The target is ferrous iron transport protein A from Calditrichota: METRKRLTELLPGDQAIISKIEFADGETVRLRDLGLNEGIPVRVVRYAPLGDPIEIKFRGFYLSMRKAIARHVLVAESEKAADEVTAL

The starting antibody Fv, with VH and VL each numbered sequentially, is: VH: QVQLQESGPGLVQPSQSLSITCTVSGFSLKDYAVHWVRQSPGKGLEWLGVIAQYDIILYNAAFISRLSISKDNSKSQVFFKMNSLQTNDTAIYFCVRNLKSVLVLAYWGQGTLVTVSA VL: DVLMTQTPLSLPVSLGDQASISCRSSQTLVPKNGYIGLEWYLQKPGQSPKLLIYKVSNRFSGVPDRFSGSGSGTDFTLKISRVEAADLGVYYCFQNSLSPWTFGGGTKLEIK

Predicted complex (target, then binder):
């Protein structure tokens, strides 16, 4: 299962594991400071009525970010990751 | 010099919405995150959420159903809106700026008391 | 939730004494982005909290060196080597390493 998607390609209710965060320094550092890192399970909660921003849930937080930022977050399919999710 | 000042309604009736404006000076909202924290007799200090650089917003999950944070960089203002207030939401509400590269509650506003009473 | 328990609840001291305040988390705090997010704040009467210590042991700008922080795992300590009248107030620990981010209940430092 080597399917890499951008976070913005997921639909509400989809779950995934963050596989990579590729972006310019400031935005990537900010996401990591907020606890969003590789290996973290996420669920897409919704897109705002105008389609942007995206809201995700992780580690008992809810995080809202613009799709322009979210598109730099790569994810892998979540169905394999029960053991990895439990470690959080 | 860094300053933050909260402006809120003072008194709110149960089931109504709370709106607080945090006006900042001495820094740009594009460069720093602003957190919201409240202090109440029953629950002490509680972290509620943060609006960070690049308009990234993180909410405490306990408040997600009724809390919205936004900002206007050009007005140097951060907005806090919380719906469906109850008496246990009575608290002093603070806006707080972090350090630039570390999410630490470095600079606090004076706080605004919000009383929820019928 | 991560519960942060502070002891003692109240700490009466004389000026010049050493003071030691404990903060214990209900779960091991693990590094986030290369550091443990454990902080100490002082709230003086009628004022907003003020940052003293972050990253367990780093003093914030302008904080005297008589304040020191230490600890790891679940056990963290703030020490004041020589208490001054300006140190009166309530001390809070705060963790932002585990969700949700939580404050301790406070320790009141009182000068006799």
């Amino acid at each position: 299962m080597e399917t890499r998607k951008r976070l913005t390609e997921l639909l509400p209710g989809d779950q995934a594991i963050i596989s990579k965060i590729e972006f310019a320094d400031g935005e990537t550092v900010r996401l990591r400071d907020l606890g969003l890192n590789e290996g973290i399970p996420v669920r897409v909660v919704r897109y705002a009525p105008l389609g942007d921003p995206i809201e995700i849930k992780f580690r008992g937080f809810y995080l809202s970010m613009r799709k322009a930022i979210a598109r730099h977050v790569l994810v892998a399919e979540s169905e394999k990751a029960a053991d990895e999710v439990t470690a959080l | 010099q860094v300053q933050l000042q909260e402006s809120g309604p003072g008194l709110v009736q149960p089931s109504q919405s709370l709106s607080i404006t945090c006006t900042v000076s001495g820094f740009s909202l594009k460069d720093y995150a602003v957190h919201w924290v409240r202090q109440s007799p029953g629950k002490g200090l509680e972290w509620l959420g943060v609006i960070a650089q690049y308009d990234i917003i993180l909410y405490n999950a306990a408040f997600i159903s009724r809390l919205s944070i936004s900002k206007d960089n050009s007005k140097s203002q951060v907005f806090f809106k919380m719906n469906s207030l109850q008496t246990n939401d009575t608290a002093i509400y603070f806006c707080v700026r972090n350090l630039k590269s570390v999410l630490v509650l470095a600079y606090w506003g004076q706080g605004t008391l919000v009383t929820v009473s019928a | 939730d991560v519960l942060m328990t502070q002891t003692p609840l109240s700490l009466p001291v004389s000026l010049g004494d050493q003071a030691s305040i404990s903060c214990r988390s209900s779960q091991t705090l693990v590094p986030k982005n290369g550091y443990i997010g454990l902080e100490w704040y002082l709230q003086k009467p009628g004022q907003s909290p003020k940052l003293l210590i972050y990253k367990v042991s780093n003093r914030f700008s302008g904080v005297p060196d008589r304040f020191s922080g230490s600890g790891s795992g679940t056990d963290f300590t703030l020490k004041i080597s020589r208490v001054e009248a300006a140190d009166l107030g309530v001390y809070y620990c705060f963790q932002n390493s585990l969700s949700p981010w939580t404050f301790g209940g406070g320790t009141k430092l009182e000068i006799k």

Every structure and change in binding here is a model's prediction, not a measurement.

What happens if we change VL Asn33 to Asp and VL Ser99 to Asp? The asparagine hydrogen-bonds to target Asp33, while the serine touches target Arg59 and Phe61 and bonds to the Arg59 backbone. Predicted affinity decreases, so the starting design remains the template, the best design so far. Both hydrogen bonds disappear, and VL Asp33 sits near target Asp33, where the like charges probably repel.

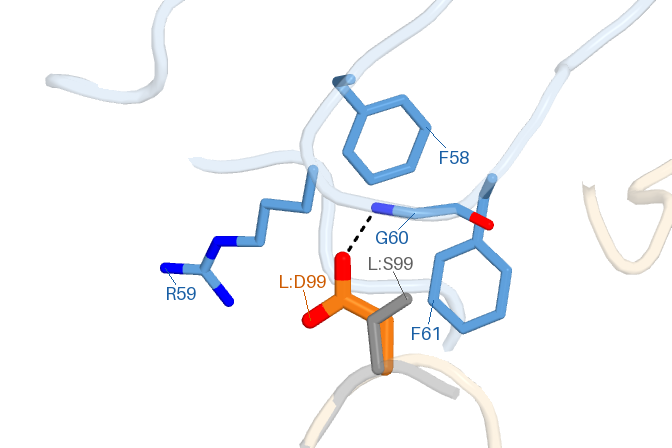
VL Ser99 to Asp, with the old side chain gray, the new one orange, and target Phe58 through Phe61 blue. Only one of the repeated predictions is pictured each time, with dashes for its possible hydrogen bonds; the text goes by what most predictions agree on, which may be fewer bonds.

What about VH Tyr59 to Asn, at a residue whose backbone pairs with that of target Tyr62? Predicted binding is about the same, and the template stays. The hydrogen bond survives, as one between backbones often can when a side chain changes.

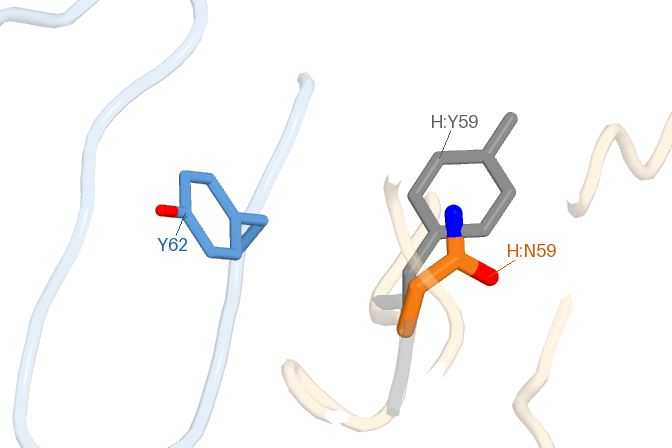
VH Tyr59 to Asn beside target Tyr62.

How do VH Ile57 to Arg, VH Leu58 to His and VL Trp101 to Met fare together? Ile57 shares a backbone hydrogen bond with target Ser64. Leu58 nestles among target Leu34, Phe58, Phe61 and Leu63, and Trp101 also meets target Leu34 and Phe61. This mutant is predicted to bind far more weakly and is dropped. The model cannot place it reliably, but a polar histidine and the loss of a broad ring plausibly suit this hydrophobic patch poorly.

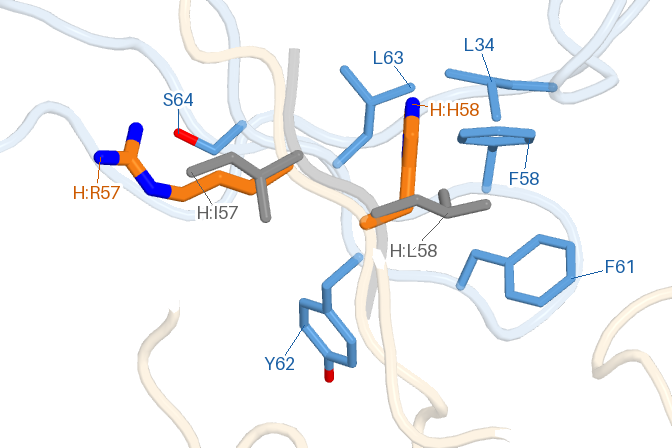
VH Leu58 to His and Ile57 to Arg, overlaid on the template's pose near target Leu34, Phe61, Leu63 and Ser64.

What follows from VH Ile56 to Met, Lys100 to Arg and Leu103 to Trp? Ile56 lies against target Arg30, Leu31, Leu34, Leu63 and Ile69. The Lys100 backbone bonds to target Arg30, and Leu103 touches target Asp33 and Leu34. Predicted affinity falls, leaving the template unchanged. Arginine and tryptophan preserve the old contacts, but methionine retains only target Leu31 and Leu63, suggesting that it fills the site less well than branched isoleucine.

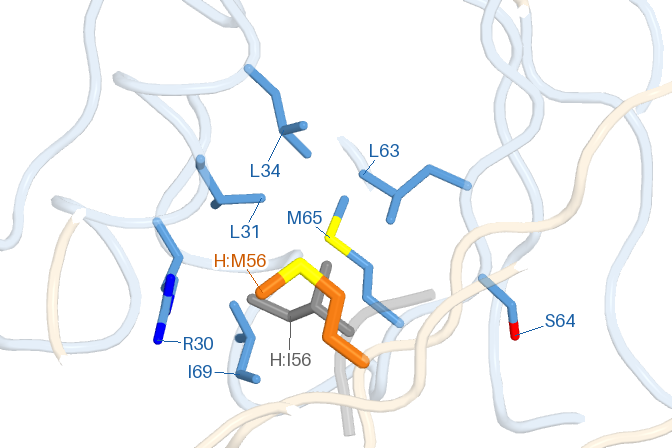
VH Ile56 to Met among target Arg30, Leu31, Leu34, Leu63 and Ile69.

Suppose we change VH Tyr54 to Leu and VH Tyr59 to Phe? The first rests on target Gly26 and Glu27, and the second pairs with the target Tyr62 backbone. The mutant is predicted to bind more weakly and is set aside. Phenylalanine keeps the backbone bond, while leucine trades target Gly26 for Ile69. Losing a flat ring against the helix may outweigh the contacts gained elsewhere.

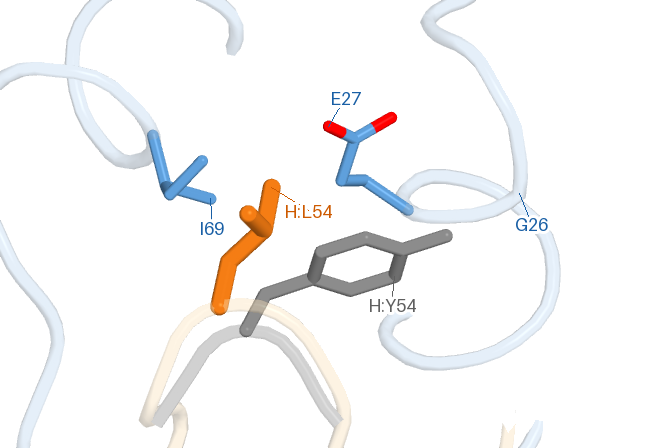
VH Tyr54 to Leu near target Gly26, Glu27 and Ile69.

What does VL Asn33 to His do, given the asparagine's hydrogen bond to target Asp33? Predicted affinity hardly moves, so the template stands. Histidine keeps that bond and leans against target Arg32 and Asp33, perhaps offsetting the contacts that VH Ala52 and Gln53 lose with target Arg30.

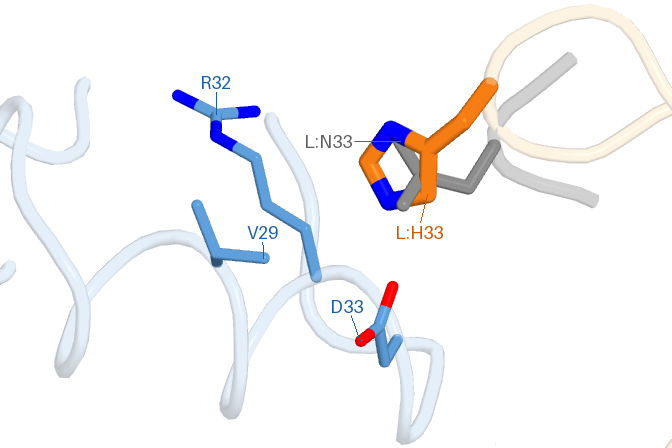
VL Asn33 to His beside target Val29, Arg32 and Asp33.

How does the design respond to VH Leu103 to Ile? The leucine sits against target Asp33 and Leu34. This mutant is predicted to bind more tightly and becomes the template. Isoleucine touches target Val29 and Asp33. Meanwhile, VH Gln53 exchanges target Arg30 for Thr28 and the Val29 backbone, and VH Tyr54 exchanges target Glu27 for Phe23. Moving the side chain's branch point may let the loops settle better against the helix.

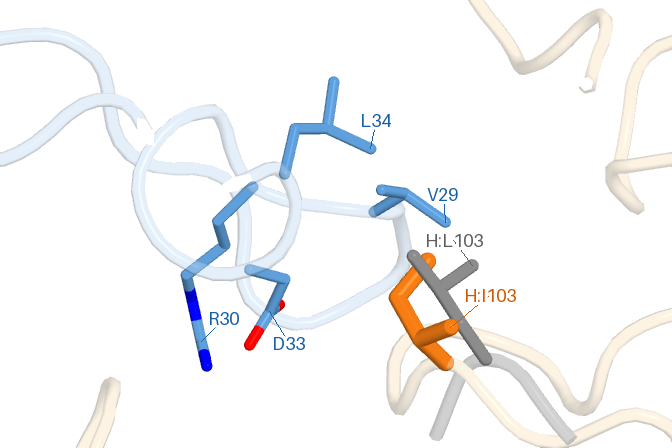
VH Leu103 to Ile with target Val29, Arg30, Asp33 and Leu34.

What comes of VL Lys32 to Leu with VL Ser99 to Arg? The lysine touches target Asp33 and bonds to its backbone, and the serine now contacts target Phe61. Predicted affinity decreases sharply, and neither mutation is kept. The pose shifts: leucine only grazes target Asn37, arginine stays against target Phe61, and the recent gains at VH Gln53 and Tyr54 vanish. One likely cost is that a leucine side chain cannot donate a hydrogen bond.

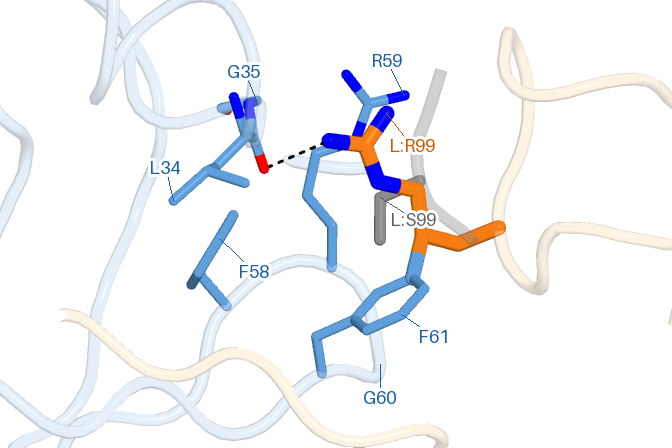
VL Ser99 to Arg near target Leu34, Arg59 and Phe61.

And VL Lys32 to Arg with VL Ser99 to Gly, starting from those same contacts with target Asp33 and Phe61? Predicted affinity increases, and both mutations join the template. Arginine keeps the bond to the target Asp33 backbone and adds a salt bridge to its side chain, while the glycine backbone bonds to target Arg59. Charge pairing, extra loop flexibility or both could be responsible.

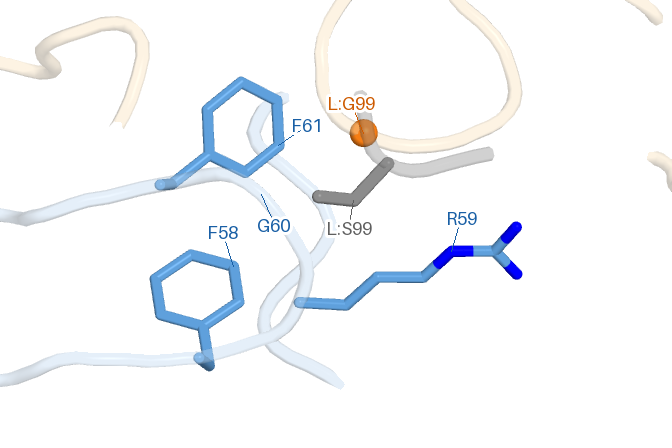
VL Ser99 to Gly beside target Phe58 through Phe61.

Does VL Gln27 to Tyr make a difference? In this template, the glutamine hydrogen-bonds to target Arg59. Predicted binding is essentially unchanged, and glutamine stays. Tyrosine only brushes that arginine, which suggests the bond contributes little.

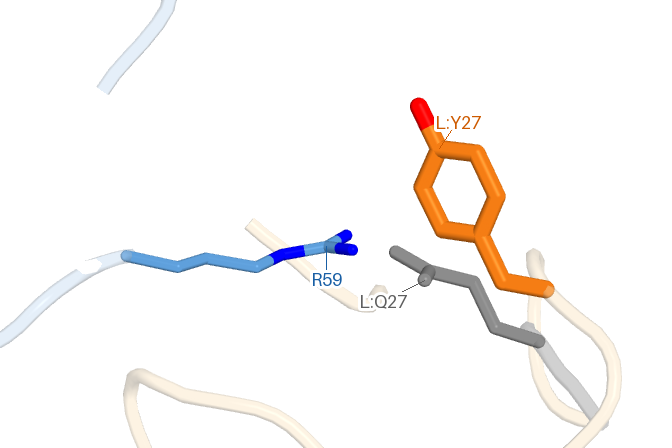
VL Gln27 to Tyr beside target Arg59.

What about VH Asn98 to Asp, VH Ser101 to Glu and VL Ser97 to Asn? The two VH residues merely skim the target around Val29, and the VL serine has no consistent contact. The mutant is predicted to bind more tightly and takes over as the template. None of the new residues holds a steady contact, so their own interactions do not explain the gain. The effect may be indirect: VH Gln53 and Ile56 regain target Arg30, although VL Arg32 and Asn33 lose contacts with target Asp33.

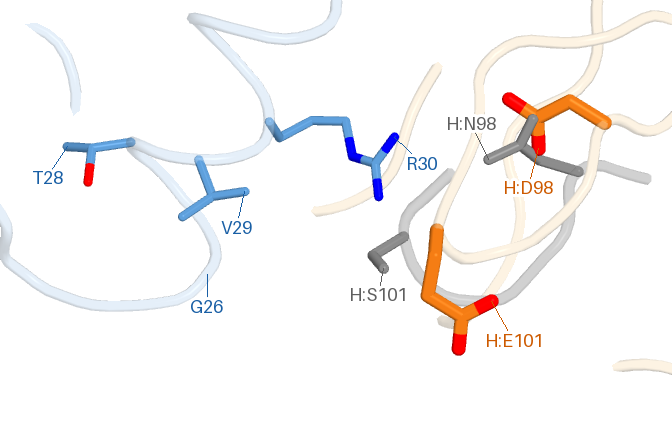
VH Ser101 to Glu and Asn98 to Asp, with target Gly26, Thr28, Val29 and Arg30.

Where do VH Gln53 to Glu and VL Gly99 to Ser lead? The glutamine lies against target Arg30 and hydrogen-bonds to it, and the glycine backbone bonds to target Arg59. Predicted affinity drops, so the template holds. Glutamate forms a salt bridge with target Arg30, and serine bonds to the backbones of target Arg59 and Gly60. However, VH Ile56 and Leu58 both lose target Leu34, and that hydrophobic packing may be worth more than the new polar bonds.

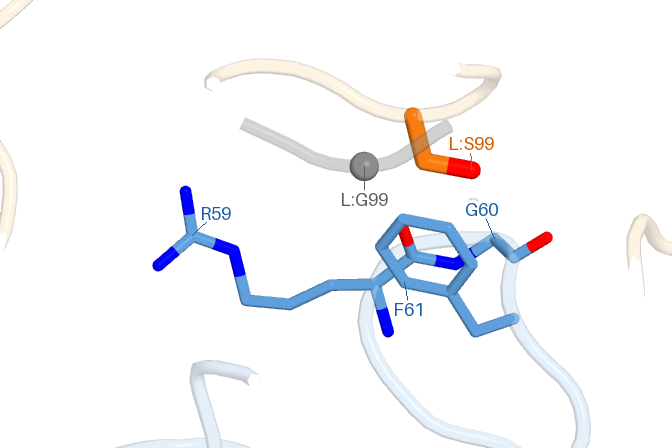
VL Gly99 to Ser with target Arg59, Gly60 and Phe61.

What is the effect of VH Ala52 to Ile, where the alanine touches target Arg30? Binding is predicted to be much weaker, and alanine is retained. Isoleucine reaches both target Arg30 and Leu34, but VH Ile56 loses those very residues. The larger side chain appears to crowd out its neighbor.

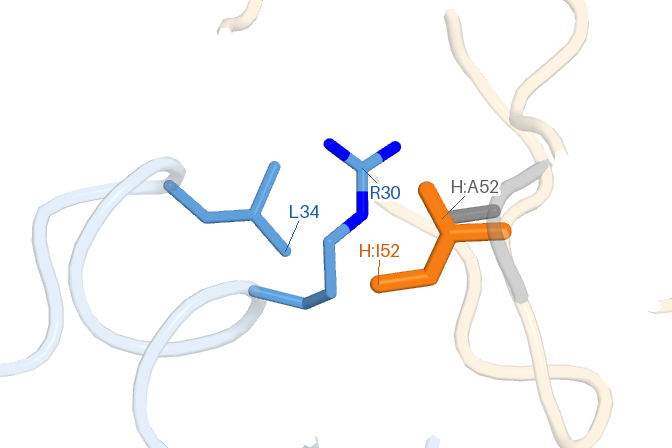
VH Ala52 to Ile against target Arg30 and Leu34.

How do VL Arg32 to Asp, Asn33 to Ser and Pro100 to Glu play out? The first two now bond to the backbone of target Arg32, and the proline rests on target Gly60. This mutant is predicted to bind more weakly and is discarded. Both bonds are gone, and the new residues make glancing contact at most. Added negative charge may also be unwelcome in the loop facing target Asp33.

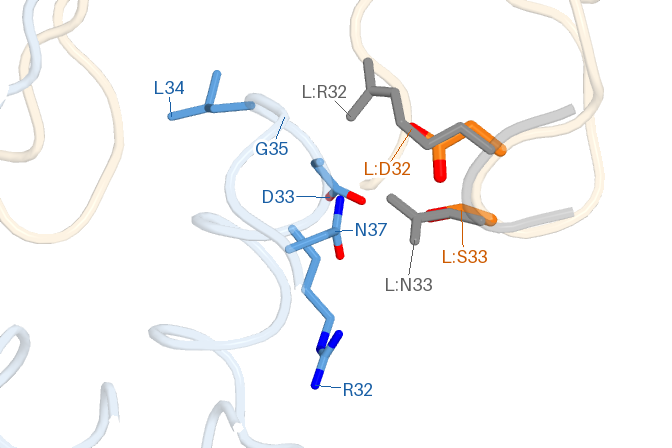
VL Arg32 to Asp and Asn33 to Ser near target Arg32, Asp33 and Asn37.

What if we combine VH Lys100 to Glu, VL Leu98 to Gln and VL Gly99 to Ser? The lysine backbone bonds to target Arg30, while the leucine grazes target Arg59 and the glycine backbone bonds to it. Predicted affinity decreases steeply, and the template is unchanged. Both bonds are lost: glutamate scarcely reaches target Arg30, glutamine has no lasting contact, and serine touches target Phe61. Since the bonds came from the binder's backbone, altered loop shapes are a plausible cause.

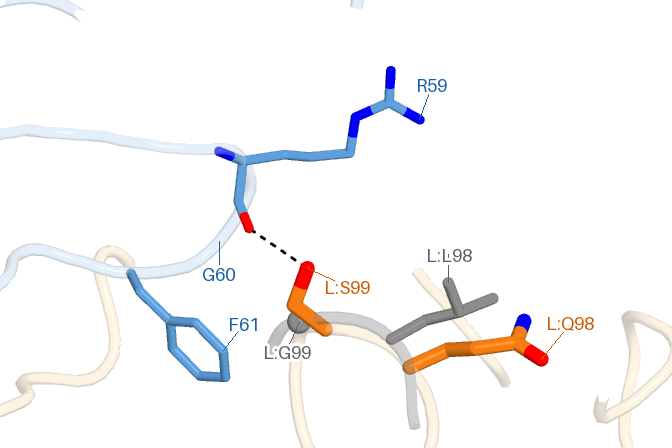
VL Gly99 to Ser and Leu98 to Gln with target Arg59, Gly60 and Phe61.

How does VH Ile103 to Val compare? The isoleucine currently contacts target Asp33 and Leu34. Predicted affinity stays level, and the template keeps isoleucine. Valine touches only target Asp33, so the branching near the backbone that both residues share may matter more than reach.

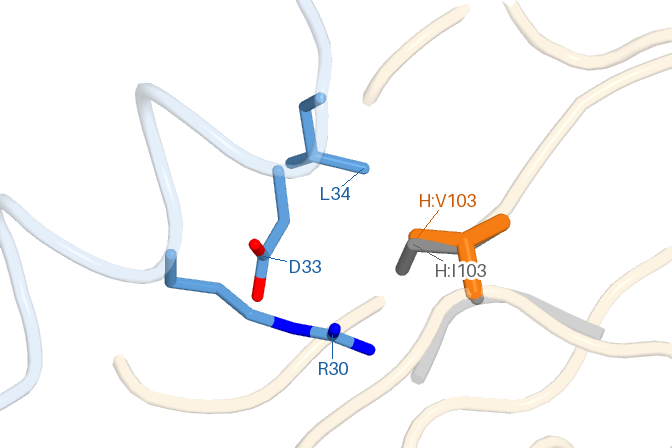
VH Ile103 to Val near target Arg30, Asp33 and Leu34.

What do VH Ile56 to Pro and VH Leu58 to Ile do together? Between them, the original residues cover target Arg30, Leu31, Leu34, Phe58, Phe61, Leu63 and Ile69. The mutant is predicted to bind far more weakly and is not kept. No dependable bound structure emerges, though proline could distort the stretch that pairs with the target's strand.

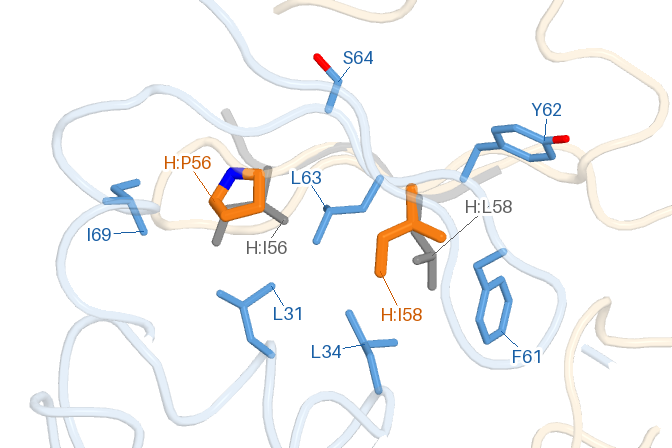
VH Ile56 to Pro and Leu58 to Ile, shown with target Leu31, Leu34, Phe61, Leu63 and Ile69.

And VH Leu58 to Ile alone, at the residue nestled among target Leu34, Phe58, Phe61 and Leu63? Predicted affinity again falls a long way, so leucine stays. Isoleucine misses target Phe58, and VH Ile56 loses target Leu63. The two isomers are similarly hydrophobic, which points to shape as the deciding factor.

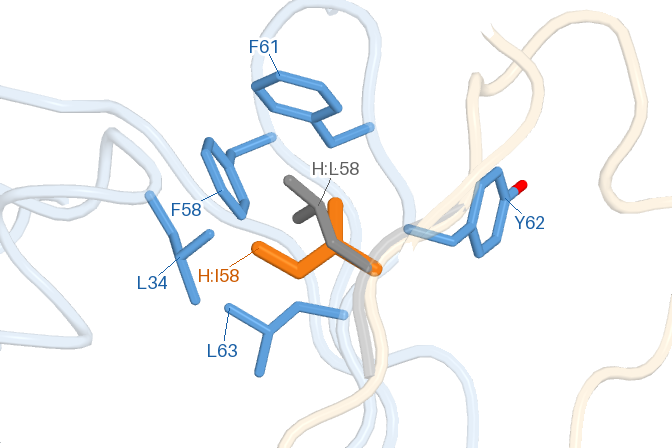
VH Leu58 to Ile among target Leu34, Phe58, Phe61 and Leu63.

The best design overall carries VH Asn98 to Asp, Ser101 to Glu and Leu103 to Ile, plus VL Lys32 to Arg, Ser97 to Asn and Ser99 to Gly. Its interface is modelled with confidence, and it is predicted to bind far more tightly than the starting design.

Its sequence is: VH: QVQLQESGPGLVQPSQSLSITCTVSGFSLKDYAVHWVRQSPGKGLEWLGVIAQYDIILYNAAFISRLSISKDNSKSQVFFKMNSLQTNDTAIYFCVRDLKEVIVLAYWGQGTLVTVSA VL: DVLMTQTPLSLPVSLGDQASISCRSSQTLVPRNGYIGLEWYLQKPGQSPKLLIYKVSNRFSGVPDRFSGSGSGTDFTLKISRVEAADLGVYYCFQNNLGPWTFGGGTKLEIK

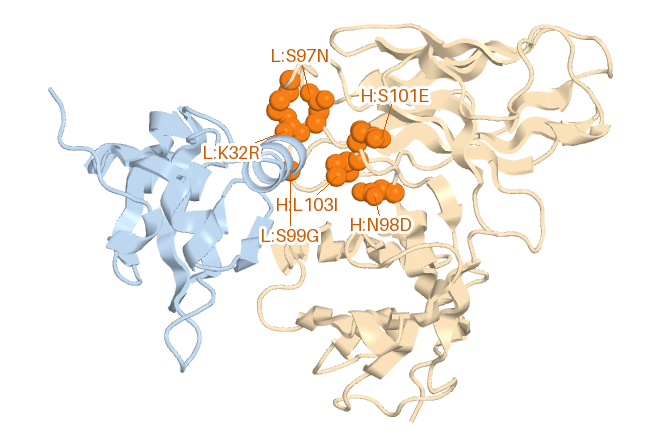
The final complex, with the target pale blue, the binder pale orange, and side chains that differ from the start as orange spheres.

Against this target, the predictions favor a closely fitted hydrophobic center. Leucine at VH 58 and isoleucine at VH 56 cover the patch around target Leu34, Phe61 and Leu63, flanked by VH Trp47 and VL Trp101, while a small alanine at VH 52 appears to leave them room. VH 57 and 59 pair their backbones with target Ser64 and Tyr62, and VH 59 accepts asparagine as well as tyrosine.

Around that center, the predictions favor isoleucine or valine at VH 103, with hydrogen bonds to target Arg30 from VH Gln53 and the VH Lys100 backbone. Tyrosine at VH 54, arginine at VL 32 and glycine at VL 99 also look preferable, as do acidic residues at VH 98 and 101 alongside asparagine at VL 97, though that evidence comes only from combined mutations.

The clearest things to avoid are bulk at VH 52 and a change of shape at VH 58. Mutants with acidic residues at VL 32, VL 33 or VH 100 are also predicted to bind more weakly, though each carries other changes. Even a new salt bridge seems a poor trade if it comes with looser packing around target Leu34.